A binder for this site on a DUF2442 domain-containing protein from the Terrabacteria group faces a mixed chemical problem. Aromatic rings, methionines and prolines offer nonpolar surface, while acidic side chains and exposed backbone need polar partners once they lose contact with water. The candidates here are variants of an antibody Fv. Every structure and outcome reflects a computed picture of the interface, and none comes from an experiment.

Target: MGKGALLDEVVAGPVPCEPDIVSVTAEPGHRVLLEYETGERRRFDVSPYIHGDFYGALNDEDYFKQVQVMAGGMVIGWPNGQDIAPDDLYELSEPVE

Starting design: VH: QVQLVQSGAEVKKPGASVKVSCKASGYNIYGRPLNWMRQAPGQGLEWMGWIIPLFDEPTYADKFQGRVTFTLDTSISTAYMELSRLRSDDTAVYYCARMDNKASGFSNLDIWGQGTLVTVSS VL: DVVMTQSPLSLPVTLGQPASISCRSSQSLVDSNGYTLLHWYLQKPGQSPQLLIYEVSNRASGVPDRFSGSGSGTDFTLKISRVEAEDVGVYYCMQGHQTPFTFGQGTKLEIK

Co-folded model of the target and the binder:
């Protein structure tokens, strides 16, 4: 999200970015609780993304709990490089509240 | 518009290196590994590897280990594939492709670049 | 590595007739969550490949319903109910279950 959206600086080009993520917490059932810079809290189900060998590592609960906010708030990820597309995180999560 | 646009065709001599660019536009590159394939003339598709945007972390197929380098410049959404010590049998069209990371479409290659012909001849 | 074997490798078809392409994998493509990671691509003459079918039977956006996919485990089939001139090209199956991802040899569909 660019500065100056209030001033009509939105670029008619690439897909607009989501708000930054300020925290992520692993929850039972391969879910994560996301808190955005806007104060919005959303719950995202990671289970459908746990496919194949690389992302299948997320099935391990101890590894799953190591999720962190990364890239300065742009994404969440795990230590070996698994990440979830930020647009999916925002669009497919459910508000909590 | 979601698209991948690759750099133009290259003609190289054996022993040289080539670097192919792949610029992504219209989507957020995080969470979507970028794959590289090649296709020799009249032949099938061969996966060369992928790069994960989060840590700029490449994985290479064993056949290419030691000769190929994938890099990613996230600030301009552009991936690069560099293949060194070229041989005549490296003559091929090289493709980049986005891996879909949706719950009901994981690991398919849903968006492909237009391809870059690399010709290696003496 | 998972070996993908297509048949036939050459498929001449009369316009309006059905076509069928087989793909076999050397091991199961079903992941631990029950998804079958088998995909089909069409490469039309002079073009890059395009996704046709994902996860066995799901048509990609814009793909006509005359294309259908089926199969399970290690045996998969792509069918075209009525071949049209625009269907000419090389069809590839691909497994996305484990790296290195691998393609079948390709099936060249031509109008005879």
């Amino acid at each position: 999200m660019g500065k100056g959206a209030l001033l009509d600086e939105v670029v008619a080009g690439p897909v607009p970015c989501e708000p930054d993520i300020v925290s992520v917490t692993a929850e039972p059932g391969h879910r994560v609780l996301l808190e955005y810079e806007t104060g919005e809290r959303r719950r995202f189900d990671v289970s459908p993304y746990i496919h194949g060998d690389f992302y299948g590592a997320l099935n391990d609960e101890d590894y799953f709990k190591q999720v962190q906010v990364m890239a300065g708030g742009m994404v969440i990820g795990w230590p070996n490089g698994q990440d979830i597309a930020p647009d999916d995180l925002y669009e497919l999560s459910e508000p909590v509240e | 518009q979601v698209q991948l646009v690759q750099s133009g065709a290259e003609v190289k001599k054996p022993g040289a290196s080539v670097k192919v660019s792949c610029k992504a536009s219209g989507y957020n590159i995080y969470g979507r590994p970028l794959n590289w394939m090649r296709q020799a003339p009249g032949q099938g598709l061969e996966w060369m590897g992928w790069i994960i945007p989060l840590f700029d972390e490449p994985t290479y197929a064993d056949k290419f280990q030691g000769r190929v380098t994938f890099t990613l410049d996230t600030s301009i959404s552009t991936a690069y594939m560099e293949l060194s010590r070229l041989r005549s049998d490296d003559t091929a069209v090289y493709y980049c492709a986005r891996m879909d990371n949706k719950a009901s479409g994981f690991s398919n290659l849903d968006i492909w670049g237009q391809g870059t012909l690399v010709t290696v001849s003496s | 590595d998972v070996v993908m074997t297509q048949s036939p490798l050459s498929l001449p078809v009369t316009l309006g007739q059905p076509a069928s392409i087989s793909c076999r994998s050397s091991q199961s493509l079903v992941d631990s969550n029950g998804y079958t990671l088998l995909h089909w691509y069409l490469q039309k003459p002079g073009q890059s490949p395009q996704l046709l079918i994902y996860e066995v039977s799901n048509r990609a956006s814009g793909v006509p319903d005359r294309f259908s996919g089926s199969g399970s485990g290690t045996d998969f089939t792509l069918k075209i109910s009525r071949v049209e001139a625009e269907d000419v090209g090389v069809y590839y199956c691909m497994q996305g279950h484990q790296t290195p991802f691998t393609f079948g040899q390709g099936t060249k569909l031509e109008i005879k």

Numbering is sequential along each chain. Binder residues are marked VH or VL, and unmarked residues belong to the target. Each design is made from and compared with the template, the best design so far, which is initially the starting design.

## Design 1

What does VH Tyr30Arg do in CDR-H1?

Prediction: The design is predicted to bind much worse. In the template, VH Tyr30 rests against Ala71, Met74, Val75 and Pro86. The variant cannot be placed reliably, so its contacts are unknown, but a charged side chain probably suits this nonpolar patch poorly.

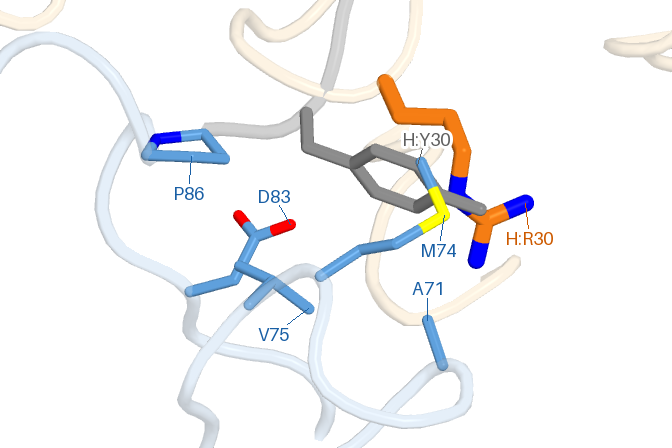
VH Tyr30Arg is laid onto the template's pose, with the old side chain gray, the new one orange, and target residues including Ala71, Met74 and Val75 blue. The close-ups each come from a single predicted structure, whose polar contacts are dashed; the text counts only contacts that most of the models share.

## Design 2

How does VH Trp50Ser, in CDR-H2, fare?

Prediction: Predicted binding is much weaker. The tryptophan lies against Phe54, and with serine no dependable binding arrangement emerges. A small polar side chain presumably cannot cover the target's ring as the broad indole does.

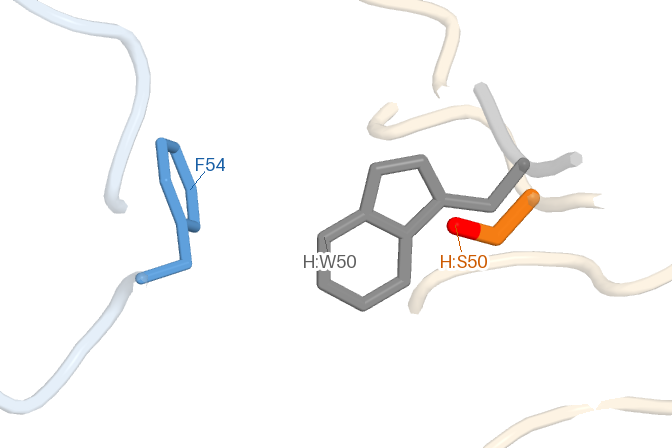
VH Trp50Ser is shown beside target Phe54.

## Design 3

What follows from enlarging a CDR-H2 ring with VH Phe55Trp?

Prediction: Predicted binding is essentially unchanged, and the template stays. Both rings meet Pro79, Asn80 and Gly81. Tryptophan gives up Met70 but hydrogen-bonds to the backbone of Trp78, while VH Ala103 reaches Tyr49. The gains and loss appear to balance.

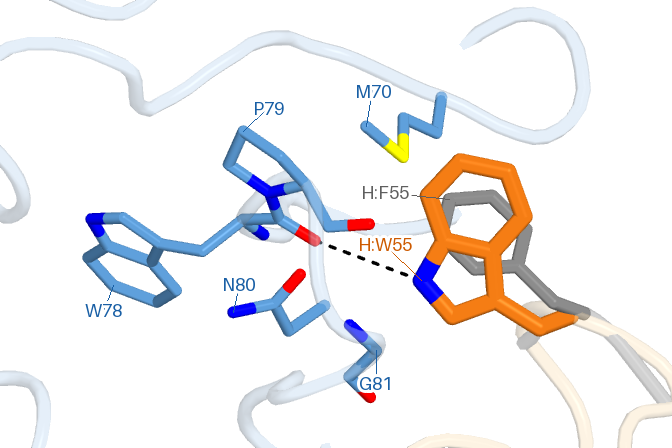
VH Phe55Trp appears with target Met70, Trp78, Pro79, Asn80 and Gly81.

## Design 4

What if VL Ser32Ile and VL Asn33Val make CDR-L1 less polar?

Prediction: The design is predicted to bind about as well, and neither swap is kept. Isoleucine replaces serine's hydrogen bond to Asn59 with packing. Valine loses asparagine's bond to the Ile50 backbone and only grazes that residue. A new hydrogen bond from VH Asn101 to Tyr55 may help compensate.

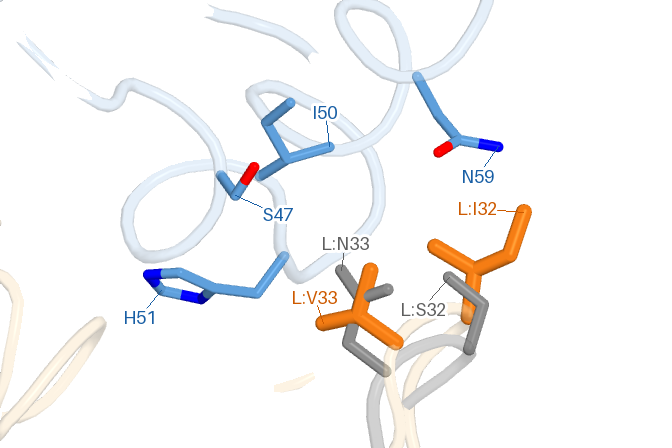
VL Ser32Ile and VL Asn33Val appear near target Ile50, His51 and Asn59.

## Design 5

What comes of pairing VH Asn28Ser in CDR-H1 with VH Phe106Gly in CDR-H3?

Prediction: Predicted binding is improved, and this becomes the template. Serine sits against Pro86 as asparagine does. Glycine gives up the ring's packing with His51 and Tyr55, keeping only a faint touch on His51. Meanwhile VL Asp31 meets His51, and VH Tyr30 leaves Pro86. These contacts do not clearly explain the gain, and neither swap can be credited alone.

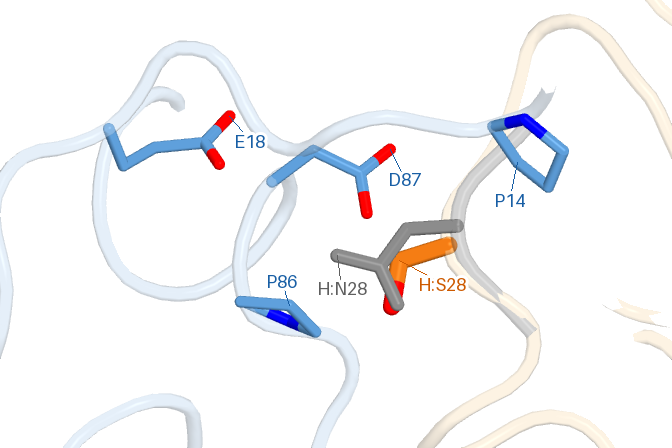
VH Asn28Ser is drawn with target Pro14, Glu18, Pro86 and Asp87.

## Design 6

How do VH Lys102Gln and VH Ser104Gly, both in CDR-H3, affect the design?

Prediction: It is a better predicted binder, and both swaps join the template. Lysine only skims the target, whereas glutamine fits against Tyr49 and Asp88 and hydrogen-bonds to the latter. Serine has no steady partner, but glycine forms a backbone-to-backbone hydrogen bond with Pro48, perhaps through its greater flexibility. Either swap could help. Elsewhere, VH Pro33 meets Tyr55, VL Asp31 moves from His51 to Gly52, and VL Asn33 trades the backbone of Ile50 for that of Gly56.

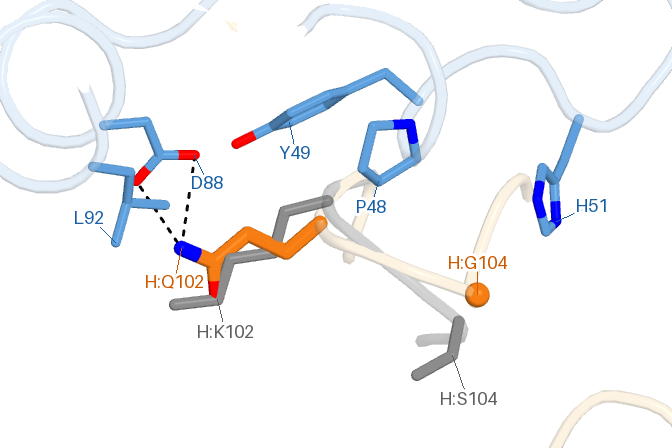
VH Lys102Gln and VH Ser104Gly appear near target Pro48, Tyr49 and Asp88.

## Design 7

What happens when VH Gly26Asp and VH Gly31Asn add side chains to CDR-H1?

Prediction: Predicted binding is greatly reduced. Aspartate finds no steady partner where glycine brushes Pro14. VH residue 31 keeps its backbone hydrogen bond to Asp83 and adds contact with Ala85, but VH Ser28 loses Pro86, VH Tyr30 loses Met74, and VL Asn33 loses Gly56. The added bulk may unsettle the loop, though the swaps cannot be separated.

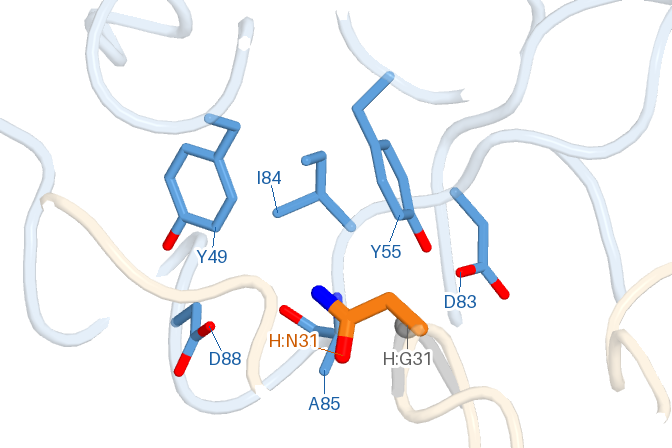
VH Gly31Asn is shown near target Asp83, Ile84 and Ala85.

## Design 8

What is the effect of VH Arg32Met in CDR-H1 with VH Gly106Ser in CDR-H3?

Prediction: The design is expected to be a weaker binder. Arginine forms salt bridges with Asp87 and Asp88, while uncharged methionine just brushes Ala85. Serine, like glycine, hardly reaches His51, and the VL contacts with Gly52 and Gly56 are reduced. With so much changing, the lost salt bridges are not necessarily the cause.

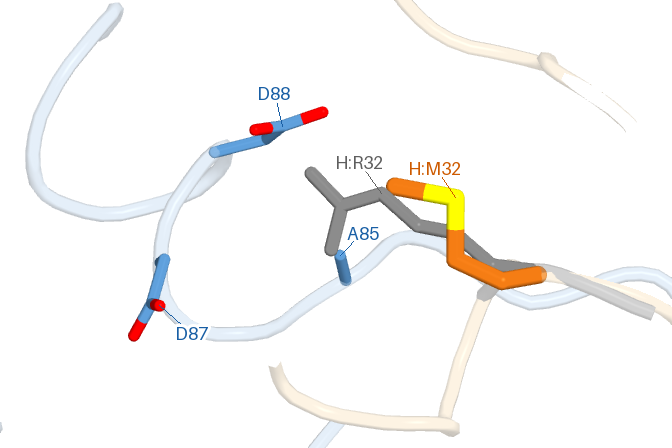
VH Arg32Met appears with target Ala85, Asp87 and Asp88.

## Design 9

How does VH Tyr30Val fare alongside VL Tyr35Ser in CDR-L1?

Prediction: This is a much poorer predicted binder. Valine keeps Met74 and Val75 but misses Ala71, and serine loses the ring contact with His51. The binder shifts, rearranging several CDR-L1 contacts. Lost aromatic surface at either position, or both, is a plausible cause.

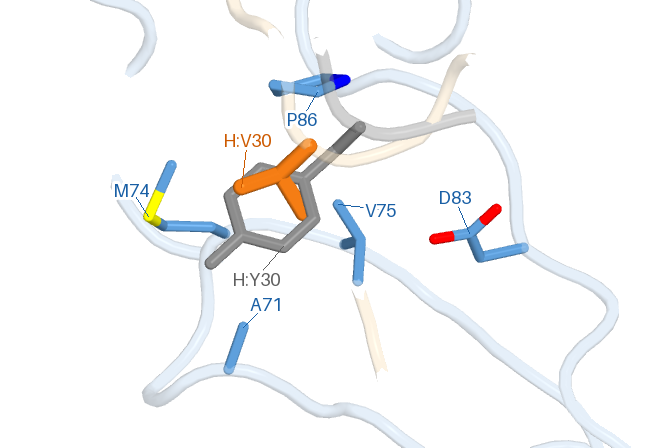
VH Tyr30Val is drawn near target Ala71, Met74 and Val75.

## Design 10

What about VH Tyr30Lys together with VL His97Leu in CDR-L3?

Prediction: Predicted binding is far weaker. Lysine meets Met74 and Val75 but not Ala71, while VH Phe55 loses Asn80 and VH Ala103 loses Pro48. Leucine turns a marginal contact with Asp53 into a hydrogen bond between backbones, yet this and other VL gains fall short. A charge on the nonpolar patch is a likely liability, as in design 1.

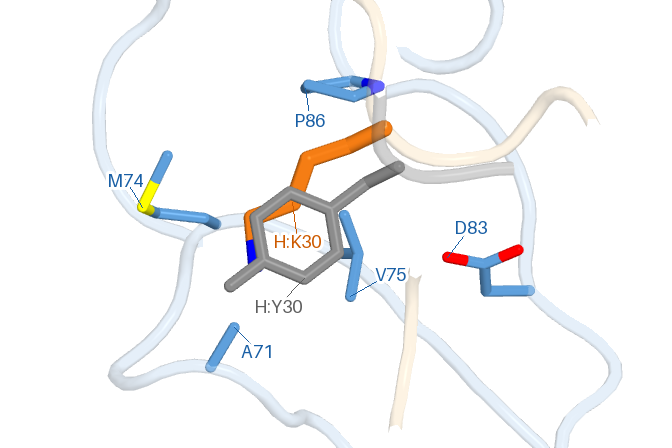
VH Tyr30Lys appears beside target Ala71, Met74 and Val75.

## Design 11

What results from combining VH Gly31Asn with VH Gly104Tyr?

Prediction: The design is predicted to bind far worse. In the template, these glycines use their backbones to bond with Asp83 and Pro48, respectively. The variant yields no trustworthy placement. Such close backbone approaches may leave little room for side chains, but either swap could be responsible.

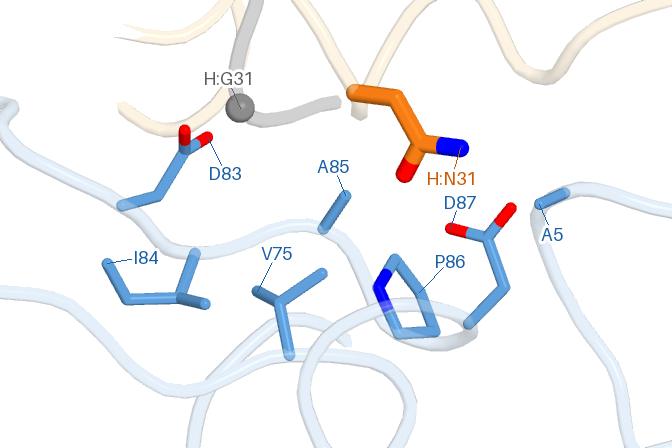
VH Gly31Asn is drawn near target Val75, Asp83 and Ala85.

## Design 12

What do VH Gly106Lys in CDR-H3 and VL Asp31Thr in CDR-L1 do together?

Prediction: A much weaker binder is expected. Where glycine only grazes His51, lysine lies against Pro48, Tyr49 and His51. Threonine also meets His51, replacing aspartate's packing and hydrogen bond with Gly52. The binder moves, gaining VL contacts with Ser47, Pro48 and Asp53 but losing those from VH to Tyr55 and from VL to Gly56. The new arrangement apparently fits less well.

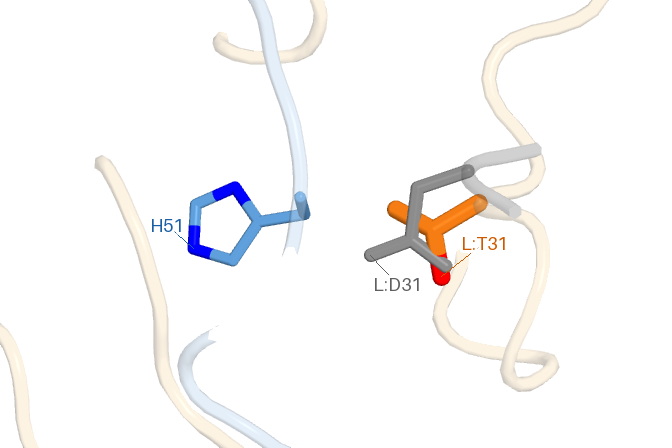
VL Asp31Thr appears with target His51, the template being laid onto the new pose.

## Design 13

How do the branched side chains of VH Tyr30Ile and VH Ala103Val fare?

Prediction: Predicted binding is reduced. Isoleucine retains Met74 and Val75 without reaching Ala71. In CDR-H3, valine scarcely meets Pro48, against which alanine sits closely. Both replacements are nonpolar, which suggests that shape matters as well as greasiness at one or both positions.

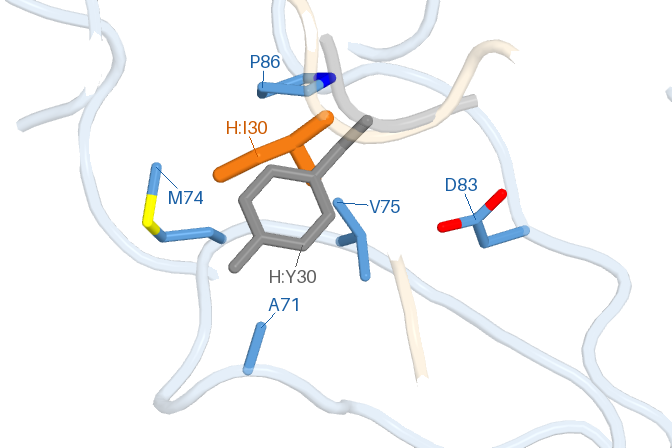
VH Tyr30Ile is shown near target Ala71, Met74 and Val75.

## Design 14

What does VH Trp50Met do on its own?

Prediction: The design is a poorer predicted binder. Methionine fails to keep tryptophan's contact with Phe54, VH Pro33 leaves Tyr55, and several VL contacts rearrange. Together with design 2, this suggests that Phe54 favors a broad, rigid ring as its partner.

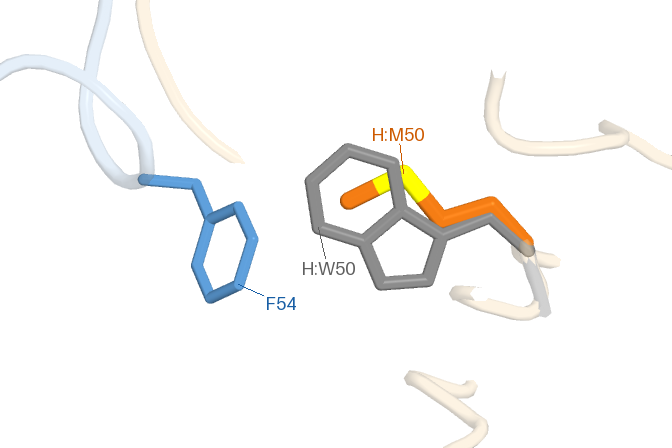
VH Trp50Met is drawn beside target Phe54.

## Design 15

What happens with VH Arg32Gly in CDR-H1?

Prediction: Predicted binding is stronger, and this becomes the template. The salt bridges to Asp87 and Asp88 disappear, and the glycine backbone hydrogen-bonds to Asp83. Neighboring VH Pro33 moves from Tyr55 to Phe54, while VH Asn101 loses its bond to Tyr55. Glycine may let the loop settle closer, outweighing salt bridges that must compete with water. Methionine in design 8 also removes the charge but gains no such bond.

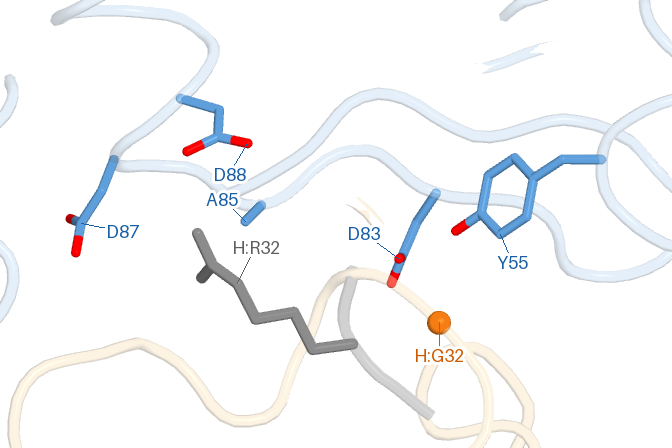
VH Arg32Gly appears near target Asp83, Asp87 and Asp88.

## Design 16

What follows from VH Leu54Ile and VH Phe55Arg in CDR-H2?

Prediction: Predicted binding is about the same, so the template stays. Isoleucine keeps leucine's contacts with Met70 and Gly81 and adds Asp83. Arginine loses Met70, stays against Asn80 and Gly81, and hydrogen-bonds to the Pro79 backbone. VH Asn101 gains bonds to Tyr55 and the Asp83 backbone. As in design 3, polar contacts seem able to offset lost packing here.

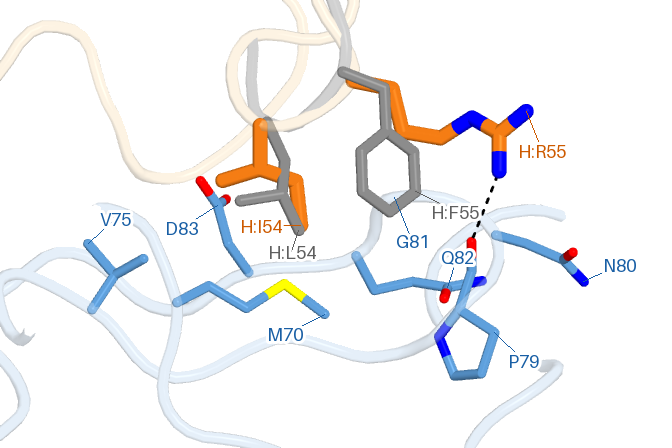
VH Leu54Ile and VH Phe55Arg appear near target Met70, Pro79, Gly81 and Asp83.

## What the target favors

The best overall is design 15, carrying the VH swaps Asn28Ser, Arg32Gly, Lys102Gln, Ser104Gly and Phe106Gly. It is predicted to bind far better than the starting design, with moderate confidence in its modelled interface.

Final design: VH: QVQLVQSGAEVKKPGASVKVSCKASGYSIYGGPLNWMRQAPGQGLEWMGWIIPLFDEPTYADKFQGRVTFTLDTSISTAYMELSRLRSDDTAVYYCARMDNQAGGGSNLDIWGQGTLVTVSS VL: DVVMTQSPLSLPVTLGQPASISCRSSQSLVDSNGYTLLHWYLQKPGQSPQLLIYEVSNRASGVPDRFSGSGSGTDFTLKISRVEAEDVGVYYCMQGHQTPFTFGQGTKLEIK

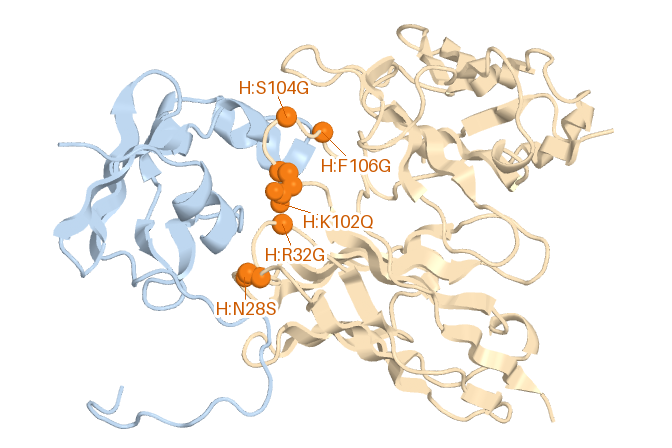
The whole final complex shows the target in pale blue and the binder in pale orange, with side chains that differ from the start as orange spheres.

The predictions favor aromatic anchors: VH Tyr30 against Ala71, Met74 and Val75, and VH Trp50 against Phe54. They also favor glycines at VH 31 and 32, whose backbones bond to Asp83. In CDR-H3, they favor VH Gln102 with small residues at VH 103, 104 and 106, while VL Asp31 and VL Tyr35 cover Gly52 and His51. The evidence for VH 31, CDR-H3 and VL comes only from paired swaps.

There appears to be more latitude at VH 54 and 55 and at VL 32 and 33. The changes to avoid, by these predictions, are charged or smaller side chains in place of the anchors and added bulk where the binder's backbone meets the target.